Biochemist: The target is a periplasmic protein from Neisseriaceae.

Target sequence: MNKKTALLAALALTAAVHTASAKDIKIQENSAGLDETLTQNLANTAVSMGVKEPLTIKKSGDGVSISGSNATRCNIKLNDGKIAGVSCK

Starting binder sequence: SEEEEEKAIKELTGKFKEVLEIAKKNLSKETKIELLNEFLLFHIEVRQKNPKFFEELRKILKEFLKEIEKV

The two are predicted to dock like this:
């Protein structure tokens, strides 16, 4: 098993993310009360998983529930400010 | 060209799959979460640049999410 390969891939992913986050994601309602950076990450994640704008973000257990204009909704689990799981249906 | 773009997408998709298979077998759950967060940032950035690549990456992301939930 080659840990160097996993590390190089992680570095390549990090280097590719130097551009600004997608600030154009429309959020019509956000009652989760989280900081702006985390909120942007959550919105990005929901869109990545197929939730269509505009988003509704609500607190749900240890994370958030995100829905939008389509049928897809996602529950995102947070651990210490990091996305620890994403479940969409 | 369209052929060159499609070849590049296949090659990059294959490399991402290899990296994630190695991560599934070798990394702690905490390190997998760190990699997940970086992957998510990369994925959304691709959305407006290359919709075909975005969709291929989503498939890989879904498989990785299943693996993280197992442990």
């Amino acid at each position: 098993m080659n840990k160097k390969t996993a590390l190089l891939a992680a570095l390549a992913l990090t280097a590719a993310v130097h551009t600004a986050s997608a600030k154009d994601i429309k959020i019509q309602e956000n009652s989760a009360g989280l900081d702006e950076t985390l909120t942007q990450n959550l919105a990005n994640t929901a869109v990545s998983m197929g939730v269509k704008e505009p988003l509704t973000i609500k607190k749900s257990g240890d994370g958030v529930s995100i829905s939008g204009s389509n049928a897809t909704r996602c529950n995102i689990k947070l651990n210490d400010g990091k996305i620890a799981g994403v479940s969409c249906k | 060209s369209e052929e060159e773009e499609e070849k590049a997408i296949k090659e990059l998709t294959g490399k991402f799959k290899e990296v994630l298979e190695i991560a599934k077998k070798n990394l702690s759950k905490e390190t997998k979460i760190e990699l997940l967060n970086e992957f998510l940032l990369f994925h959304i950035e691709v959305r407006q640049k290359n919709p075909k690549f975005f969709e291929e990456l989503r498939k890989i992301l879904k498989e990785f999410l299943k693996e993280i939930e197992k442990v």

Structural biologist: All the structures and binding outcomes here are computed rather than measured.

Biochemist: What happens when the binder takes p.Phe16Tyr and p.Asn37Val together?

Structural biologist: Predicted affinity is much lower, and the variant cannot be placed reliably on the target. In the starting design, our template, Phe16 rests against target Leu13, while Asn37 contacts target Lys82 and Ile83 and hydrogen-bonds to the Ile83 backbone. Tyrosine brings a hydroxyl to a nonpolar contact, and valine's side chain cannot hydrogen-bond. Either could be responsible.

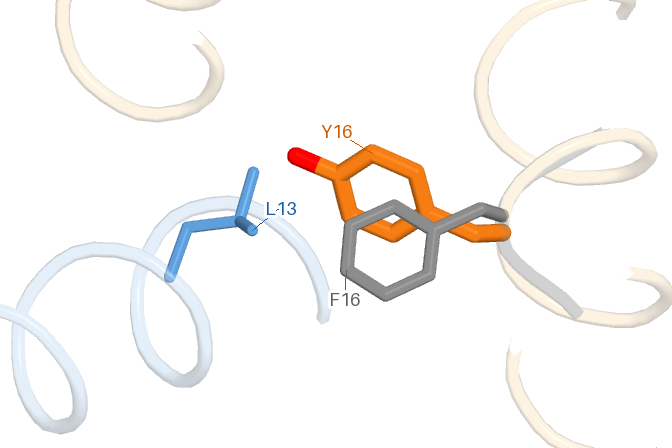
The p.Phe16Tyr site beside target Leu13, with the variant laid onto the earlier pose, the old side chain gray, the new one orange and the target blue. Each close-up shows one of several predicted models, with close polar atoms joined by dashes; the text counts only contacts that most of the models share.

Biochemist: What about p.Ile22Lys, in the first helix?

Structural biologist: It lowers predicted affinity. Ile22 grazes target Ala6, whereas lysine finds no lasting partner and the binder moves. Binder Arg47 gains hydrogen bonds to target Asn44 and Ser48, but binder Ile44 leaves target Val47, and binder Arg58 loses its bond to the Ser48 backbone. The cost may come from this rearrangement.

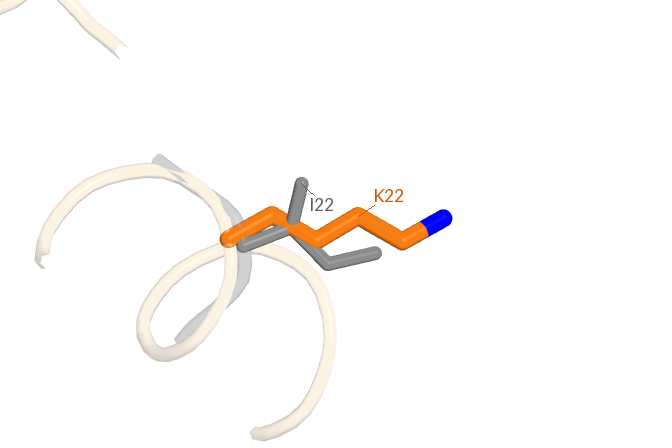
The p.Ile22Lys site, with the old binder laid onto the new pose and no target residue close enough to draw.

Biochemist: And p.Ile22Lys combined with p.Leu65Ile?

Structural biologist: Predicted affinity falls far below the template's, with no dependable binding arrangement. Leu65, in the third helix, normally lies against target Met49 and Val86. Since the lysine alone is less damaging, isoleucine probably adds to the harm, perhaps because it branches closer to the backbone.

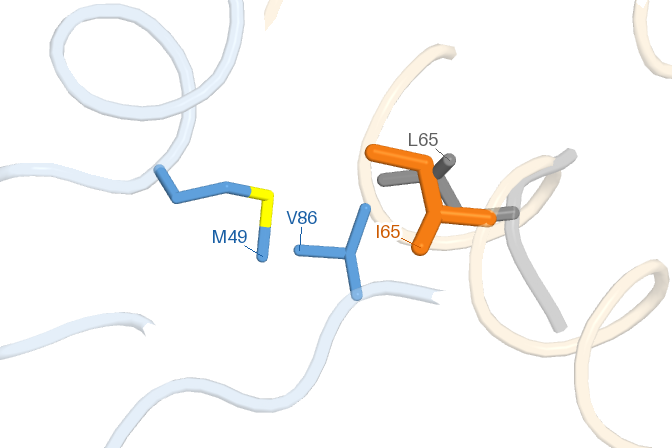
The p.Leu65Ile site with target Met49 and Val86.

Biochemist: How does p.Glu45Ala fare in the second helix?

Structural biologist: This variant has lower predicted affinity. Glu45 touches target Thr19, while alanine meets Val17 instead, and binder Leu36 loses contact with target Ile83. The longer side chain may help seat the helix against the target's loop.

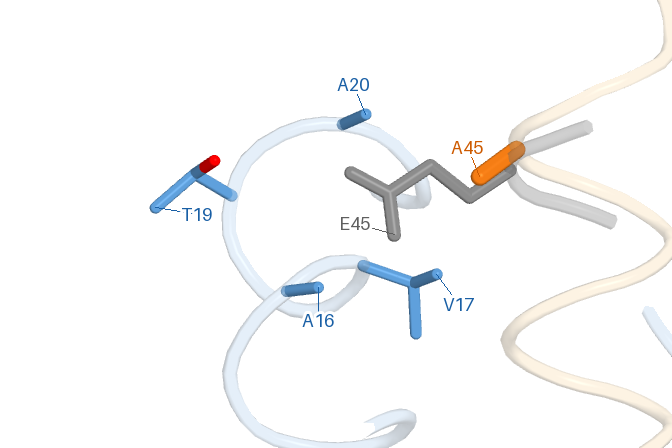
The p.Glu45Ala site with target Ala16, Val17, Thr19 and Ala20.

Biochemist: What does p.Thr31Glu do?

Structural biologist: Predicted affinity is higher, so this becomes the template. Neither threonine nor glutamate holds a consistent target contact here, although binder Phe42 now meets target Thr14. Glutamate generally suits a helix better than threonine, so the benefit could be indirect.

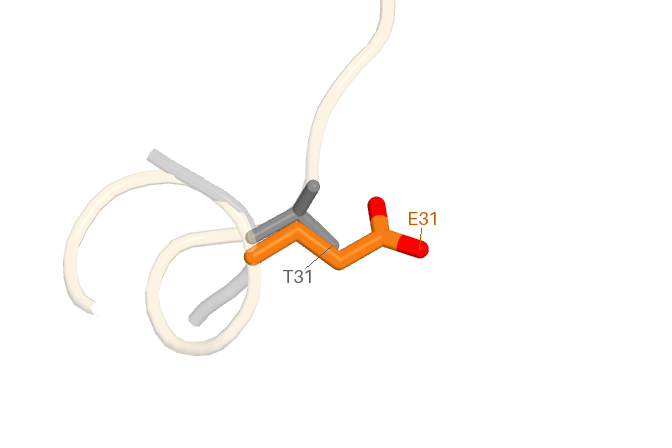
The p.Thr31Glu site, with no target residue near enough to draw.

Biochemist: Next is p.Arg58Ala, in the third helix.

Structural biologist: The result is much lower predicted affinity, and no trustworthy placement of the binder. Arg58 donates a hydrogen bond to the backbone of target Ser48. Alanine has neither the reach nor the donor groups, which suggests that this arginine anchors the binder.

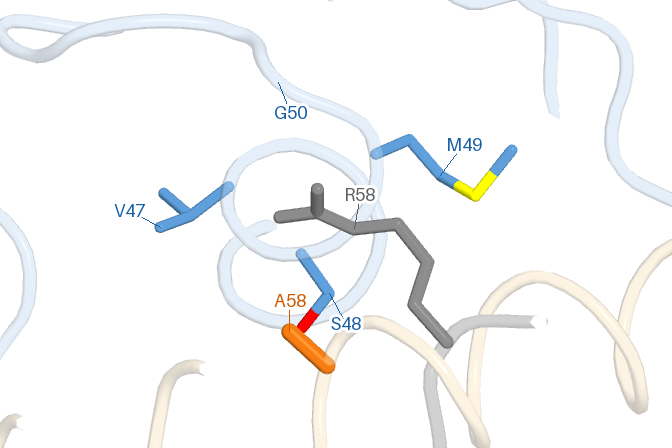
The p.Arg58Ala site with target Val47, Ser48, Met49 and Gly50.

Biochemist: And shortening an acidic side chain with p.Glu34Asp?

Structural biologist: That gives higher predicted affinity, and it joins Glu31 in the template. Glu34 forms a salt bridge with target Lys82 in the starting design, but only brushes it once Glu31 is present. Aspartate has no regular target partner, and the binder settles a little differently. The contacts do not explain the gain.

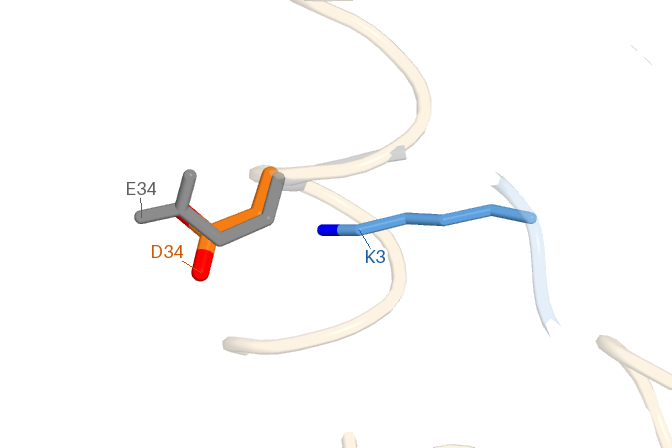
The p.Glu34Asp site and target Lys3, with the old binder laid onto the new pose.

Biochemist: What comes of p.Phe39Met?

Structural biologist: Predicted affinity is far lower. Neither residue keeps a hold on the target, yet the binder moves, bringing its Val19 to target Ala10, its Asn26 to Lys3 and its Leu65 to Gly85. The rigid ring may support the binder's own shape better than flexible methionine. New contacts evidently need not mean tighter predicted binding.

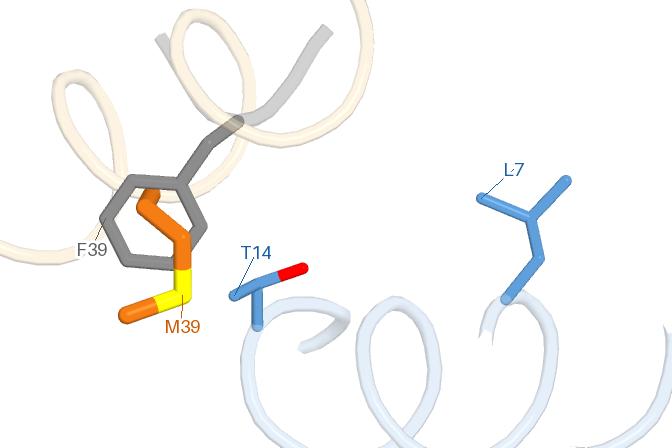
The p.Phe39Met site with target Leu7 and Thr14.

Biochemist: How about p.Ile44Leu with p.Arg47Lys?

Structural biologist: Together they make predicted affinity higher, and both enter the template. Binder position 44 trades target Asn44 for Gln40. Arg47 only skims the target, mainly from Ser21 to Ile25, whereas Lys47 lies against Asp24, forms a salt bridge with it and makes a backbone-to-backbone hydrogen bond with Ala22. The backbones of binder Lys49 and Asn50 also bond to that of target Ala20, while binder Ile22 leaves target Met1. A better grip on this loop plausibly explains the gain, though the pair alone cannot divide the credit.

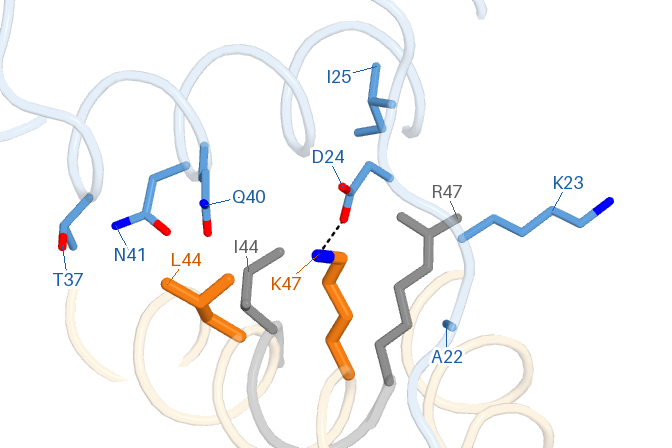
The p.Ile44Leu and p.Arg47Lys sites with target residues including Ala22, Asp24 and Gln40.

Biochemist: What follows from p.Leu35Val plus p.Leu65Ile?

Structural biologist: Much lower predicted affinity. Binder Leu35 lightly touches target Leu7, a contact valine does not keep. Position 65 stays on target Met49 but exchanges Thr45 for Val86. The binder slides and picks up other contacts, but its Asn50 loses the bond to target Ala20, its Phe54 leaves Ala22 and its Lys66 leaves Met49. Both new residues branch near the backbone, which helices tend to disfavor, so either could contribute.

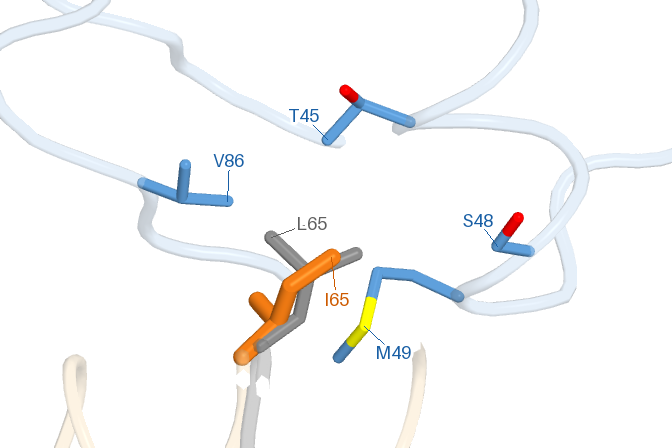
The p.Leu65Ile site with target Thr45, Ser48, Met49 and Val86.

Biochemist: What is the effect of p.Phe16Ala?

Structural biologist: Predicted affinity is about the same, and the template stays. Phe16 now lies against target Ala10, while alanine just reaches Leu11. The ring seems dispensable in this arrangement, although that does not tell us whether tyrosine would be tolerated.

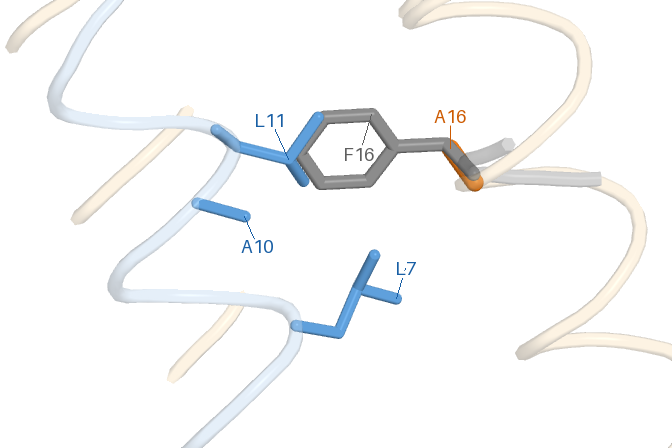
The p.Phe16Ala site with target Leu7, Ala10 and Leu11.

Biochemist: And p.Leu44Ala?

Structural biologist: Here predicted affinity is far lower. Leu44 rests on target Gln40, but alanine sits by target Asn44, with the binder in a different orientation altogether. Leucine's nonpolar bulk probably helps fix the second helix in place, and a methyl group appears too small for that.

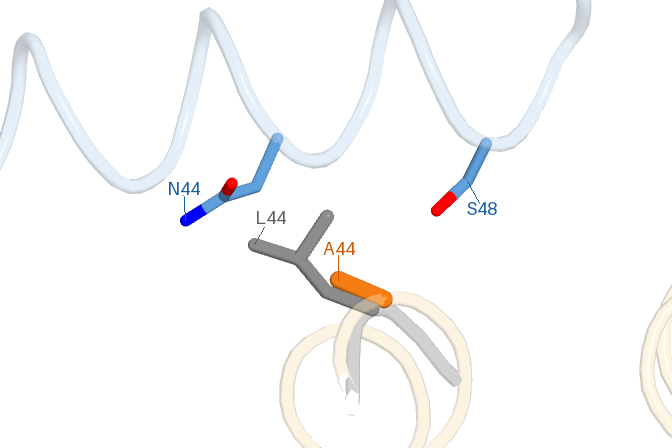
The p.Leu44Ala site and target Asn44 and Ser48, with the old binder laid onto the new pose.

Biochemist: What does p.Leu65Ile do by itself?

Structural biologist: It leaves predicted affinity much lower. Isoleucine keeps leucine's contacts with target Thr45 and Met49 and adds Val86, but the binder is displaced. Its Lys47 loses both the Ala22 backbone bond and the Asp24 salt bridge, and its Lys49 loses the bond to Ala20. A change of shape here apparently disturbs the distant grip on the loop, consistent with both paired variants containing this mutation.

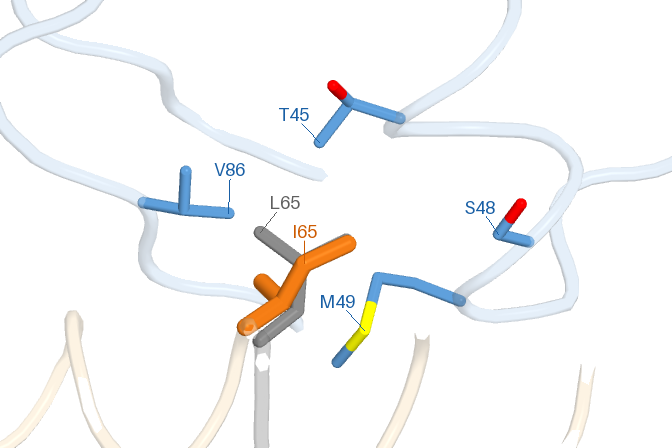
The p.Leu65Ile site on its own, with target Thr45, Ser48, Met49 and Val86.

Biochemist: How does the first helix respond to p.Val19Leu?

Structural biologist: Predicted affinity ends up far lower. Val19 contacts target Ala6, whereas leucine contacts Leu7. Binder Phe42 gains target Thr14, but binder Lys47 no longer lies closely against Asp24, and binder Lys49 and Asn50 lose their bonds to Ala20. With these neighbors, the larger side chain may strain the fit at the loop.

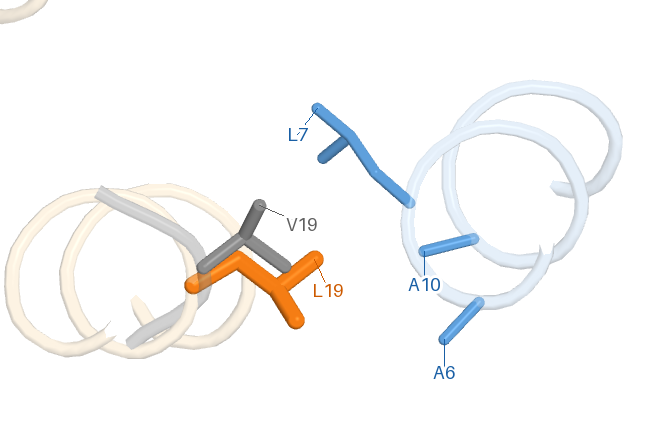
The p.Val19Leu site with target Ala6, Leu7 and Ala10.

Biochemist: And the reversion p.Lys47Arg?

Structural biologist: Predicted affinity is lower with arginine. It keeps the backbone bond to target Ala22, rests against that residue and hydrogen-bonds to Gln40, but gives up lysine's contact and salt bridge with Asp24. Both are positive, so lysine's advantage probably lies in where it places the charge. This isolates a contribution from Lys47 when Leu44 is present.

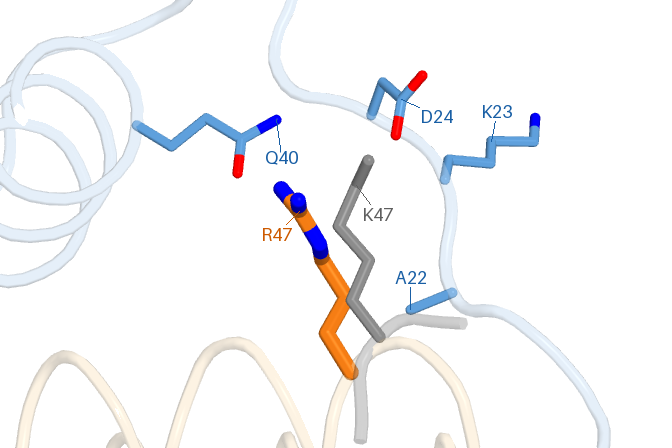
The p.Lys47Arg site with target Ala22, Lys23, Asp24 and Gln40.

Biochemist: What if p.Leu12Asn accompanies p.Val19Leu?

Structural biologist: Predicted affinity is essentially unchanged, so neither is adopted. Binder Leu12 lies against target Leu13 and Thr14, while asparagine only brushes Ala10 and Leu13. Leu19 grazes target Lys3 in place of valine's contact with Ala6, and binder Phe53 gains target Thr14. The large penalty of Leu19 alone disappears, perhaps because a looser contact at position 12 lets the first helix accommodate it.

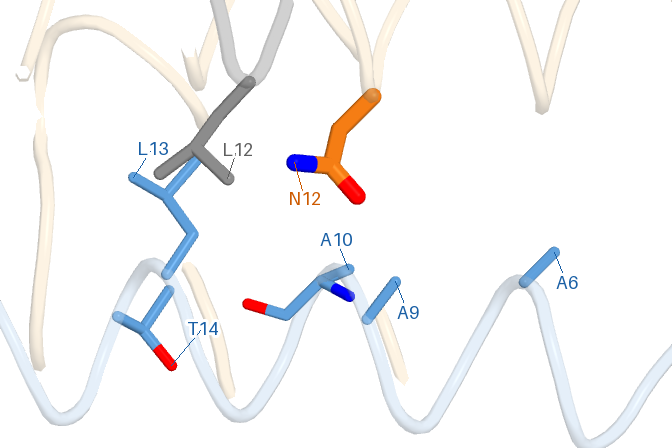
The p.Leu12Asn site with target residues including Ala10, Leu13 and Thr14.

Biochemist: What about p.Lys7Arg together with p.Lys47Arg?

Structural biologist: The pair has lower predicted affinity. Position 7 stays clear of lasting target contact with either residue, and Arg47 again gives up target Asp24 while bonding to Gln40. Binder Glu5 gains a contact with target Val17, and binder Asn50 loses its bond to Ala20. The outcome resembles that of Arg47 alone, with no sign of rescue by Arg7.

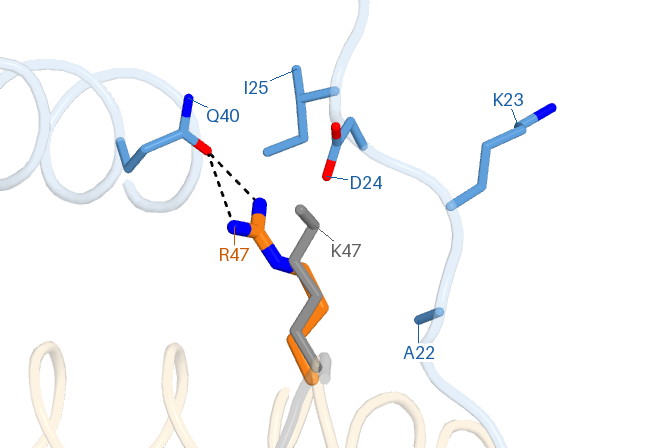
The p.Lys47Arg site in the paired variant, with target residues including Ala22, Asp24 and Gln40.

Biochemist: And p.Lys66Arg, in the third helix?

Structural biologist: Predicted affinity holds about level, so the template keeps lysine. Both side chains lie against target Met49, and binder Glu5 picks up target Val17. Either long side chain can presumably offer methionine a similar nonpolar surface.

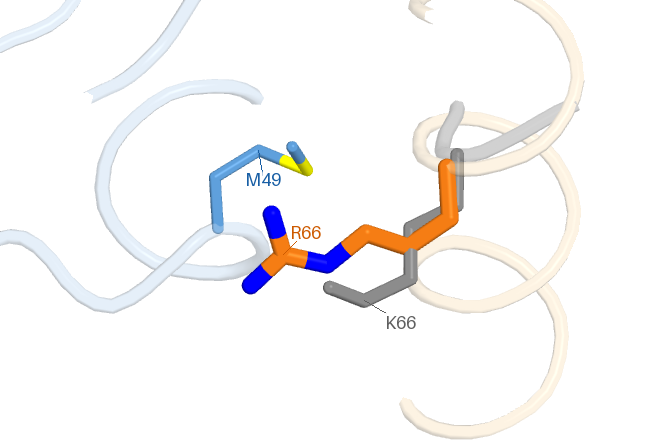
The p.Lys66Arg site with target Met49.

Biochemist: Which design is best overall?

Structural biologist: The template carrying p.Thr31Glu, p.Glu34Asp, p.Ile44Leu and p.Arg47Lys. Its predicted affinity is much higher than the starting design's, and its interface is modelled with confidence.

Final sequence: SEEEEEKAIKELTGKFKEVLEIAKKNLSKEEKIDLLNEFLLFHLEVKQKNPKFFEELRKILKEFLKEIEKV

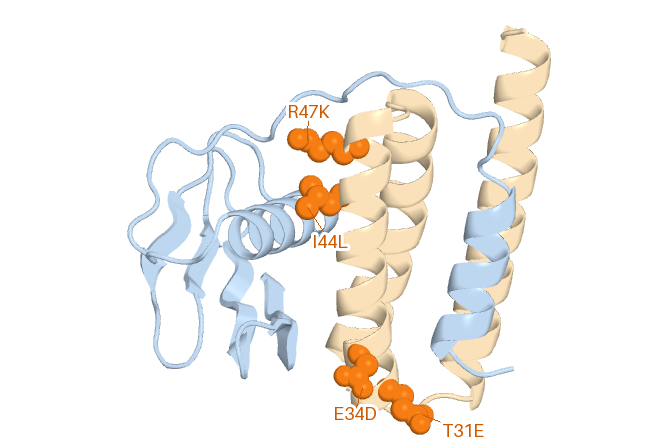
The whole final complex, with the target pale blue, the binder pale orange and the side chains that differ from the start as orange spheres.

Biochemist: So what does this target want from a binder?

Structural biologist: The predictions favor a grip on the target's loop from Ala20 to Asp24, with backbone hydrogen bonds from binder positions 47, 49 and 50 and a lysine at 47 to pair with Asp24. Along the neighboring target helix, they favor a bulky nonpolar Leu44 against Gln40, a long hydrogen-bond donor, Arg58, reaching Asn44 and Ser48, and Leu65 against Thr45 and Met49. Binder Asn37 bonds to the target's Ile83 backbone, though its importance is not isolated.

They also favor the acidic Glu31, which meets target Lys3 in the final model, along with Asp34 and aromatic Phe39, for reasons that may be indirect. Position 16 tolerates alanine, and position 66 accepts arginine.

The changes to avoid, by these predictions, are alanine at binder positions 44 or 58, isoleucine at 65, methionine at 39, arginine at 47, and leucine at 19 while Leu12 remains. Lysine at 22 and alanine at 45 are also disfavored in the starting design. Above all, the predictions favor preserving the grip on the loop over adding contacts elsewhere.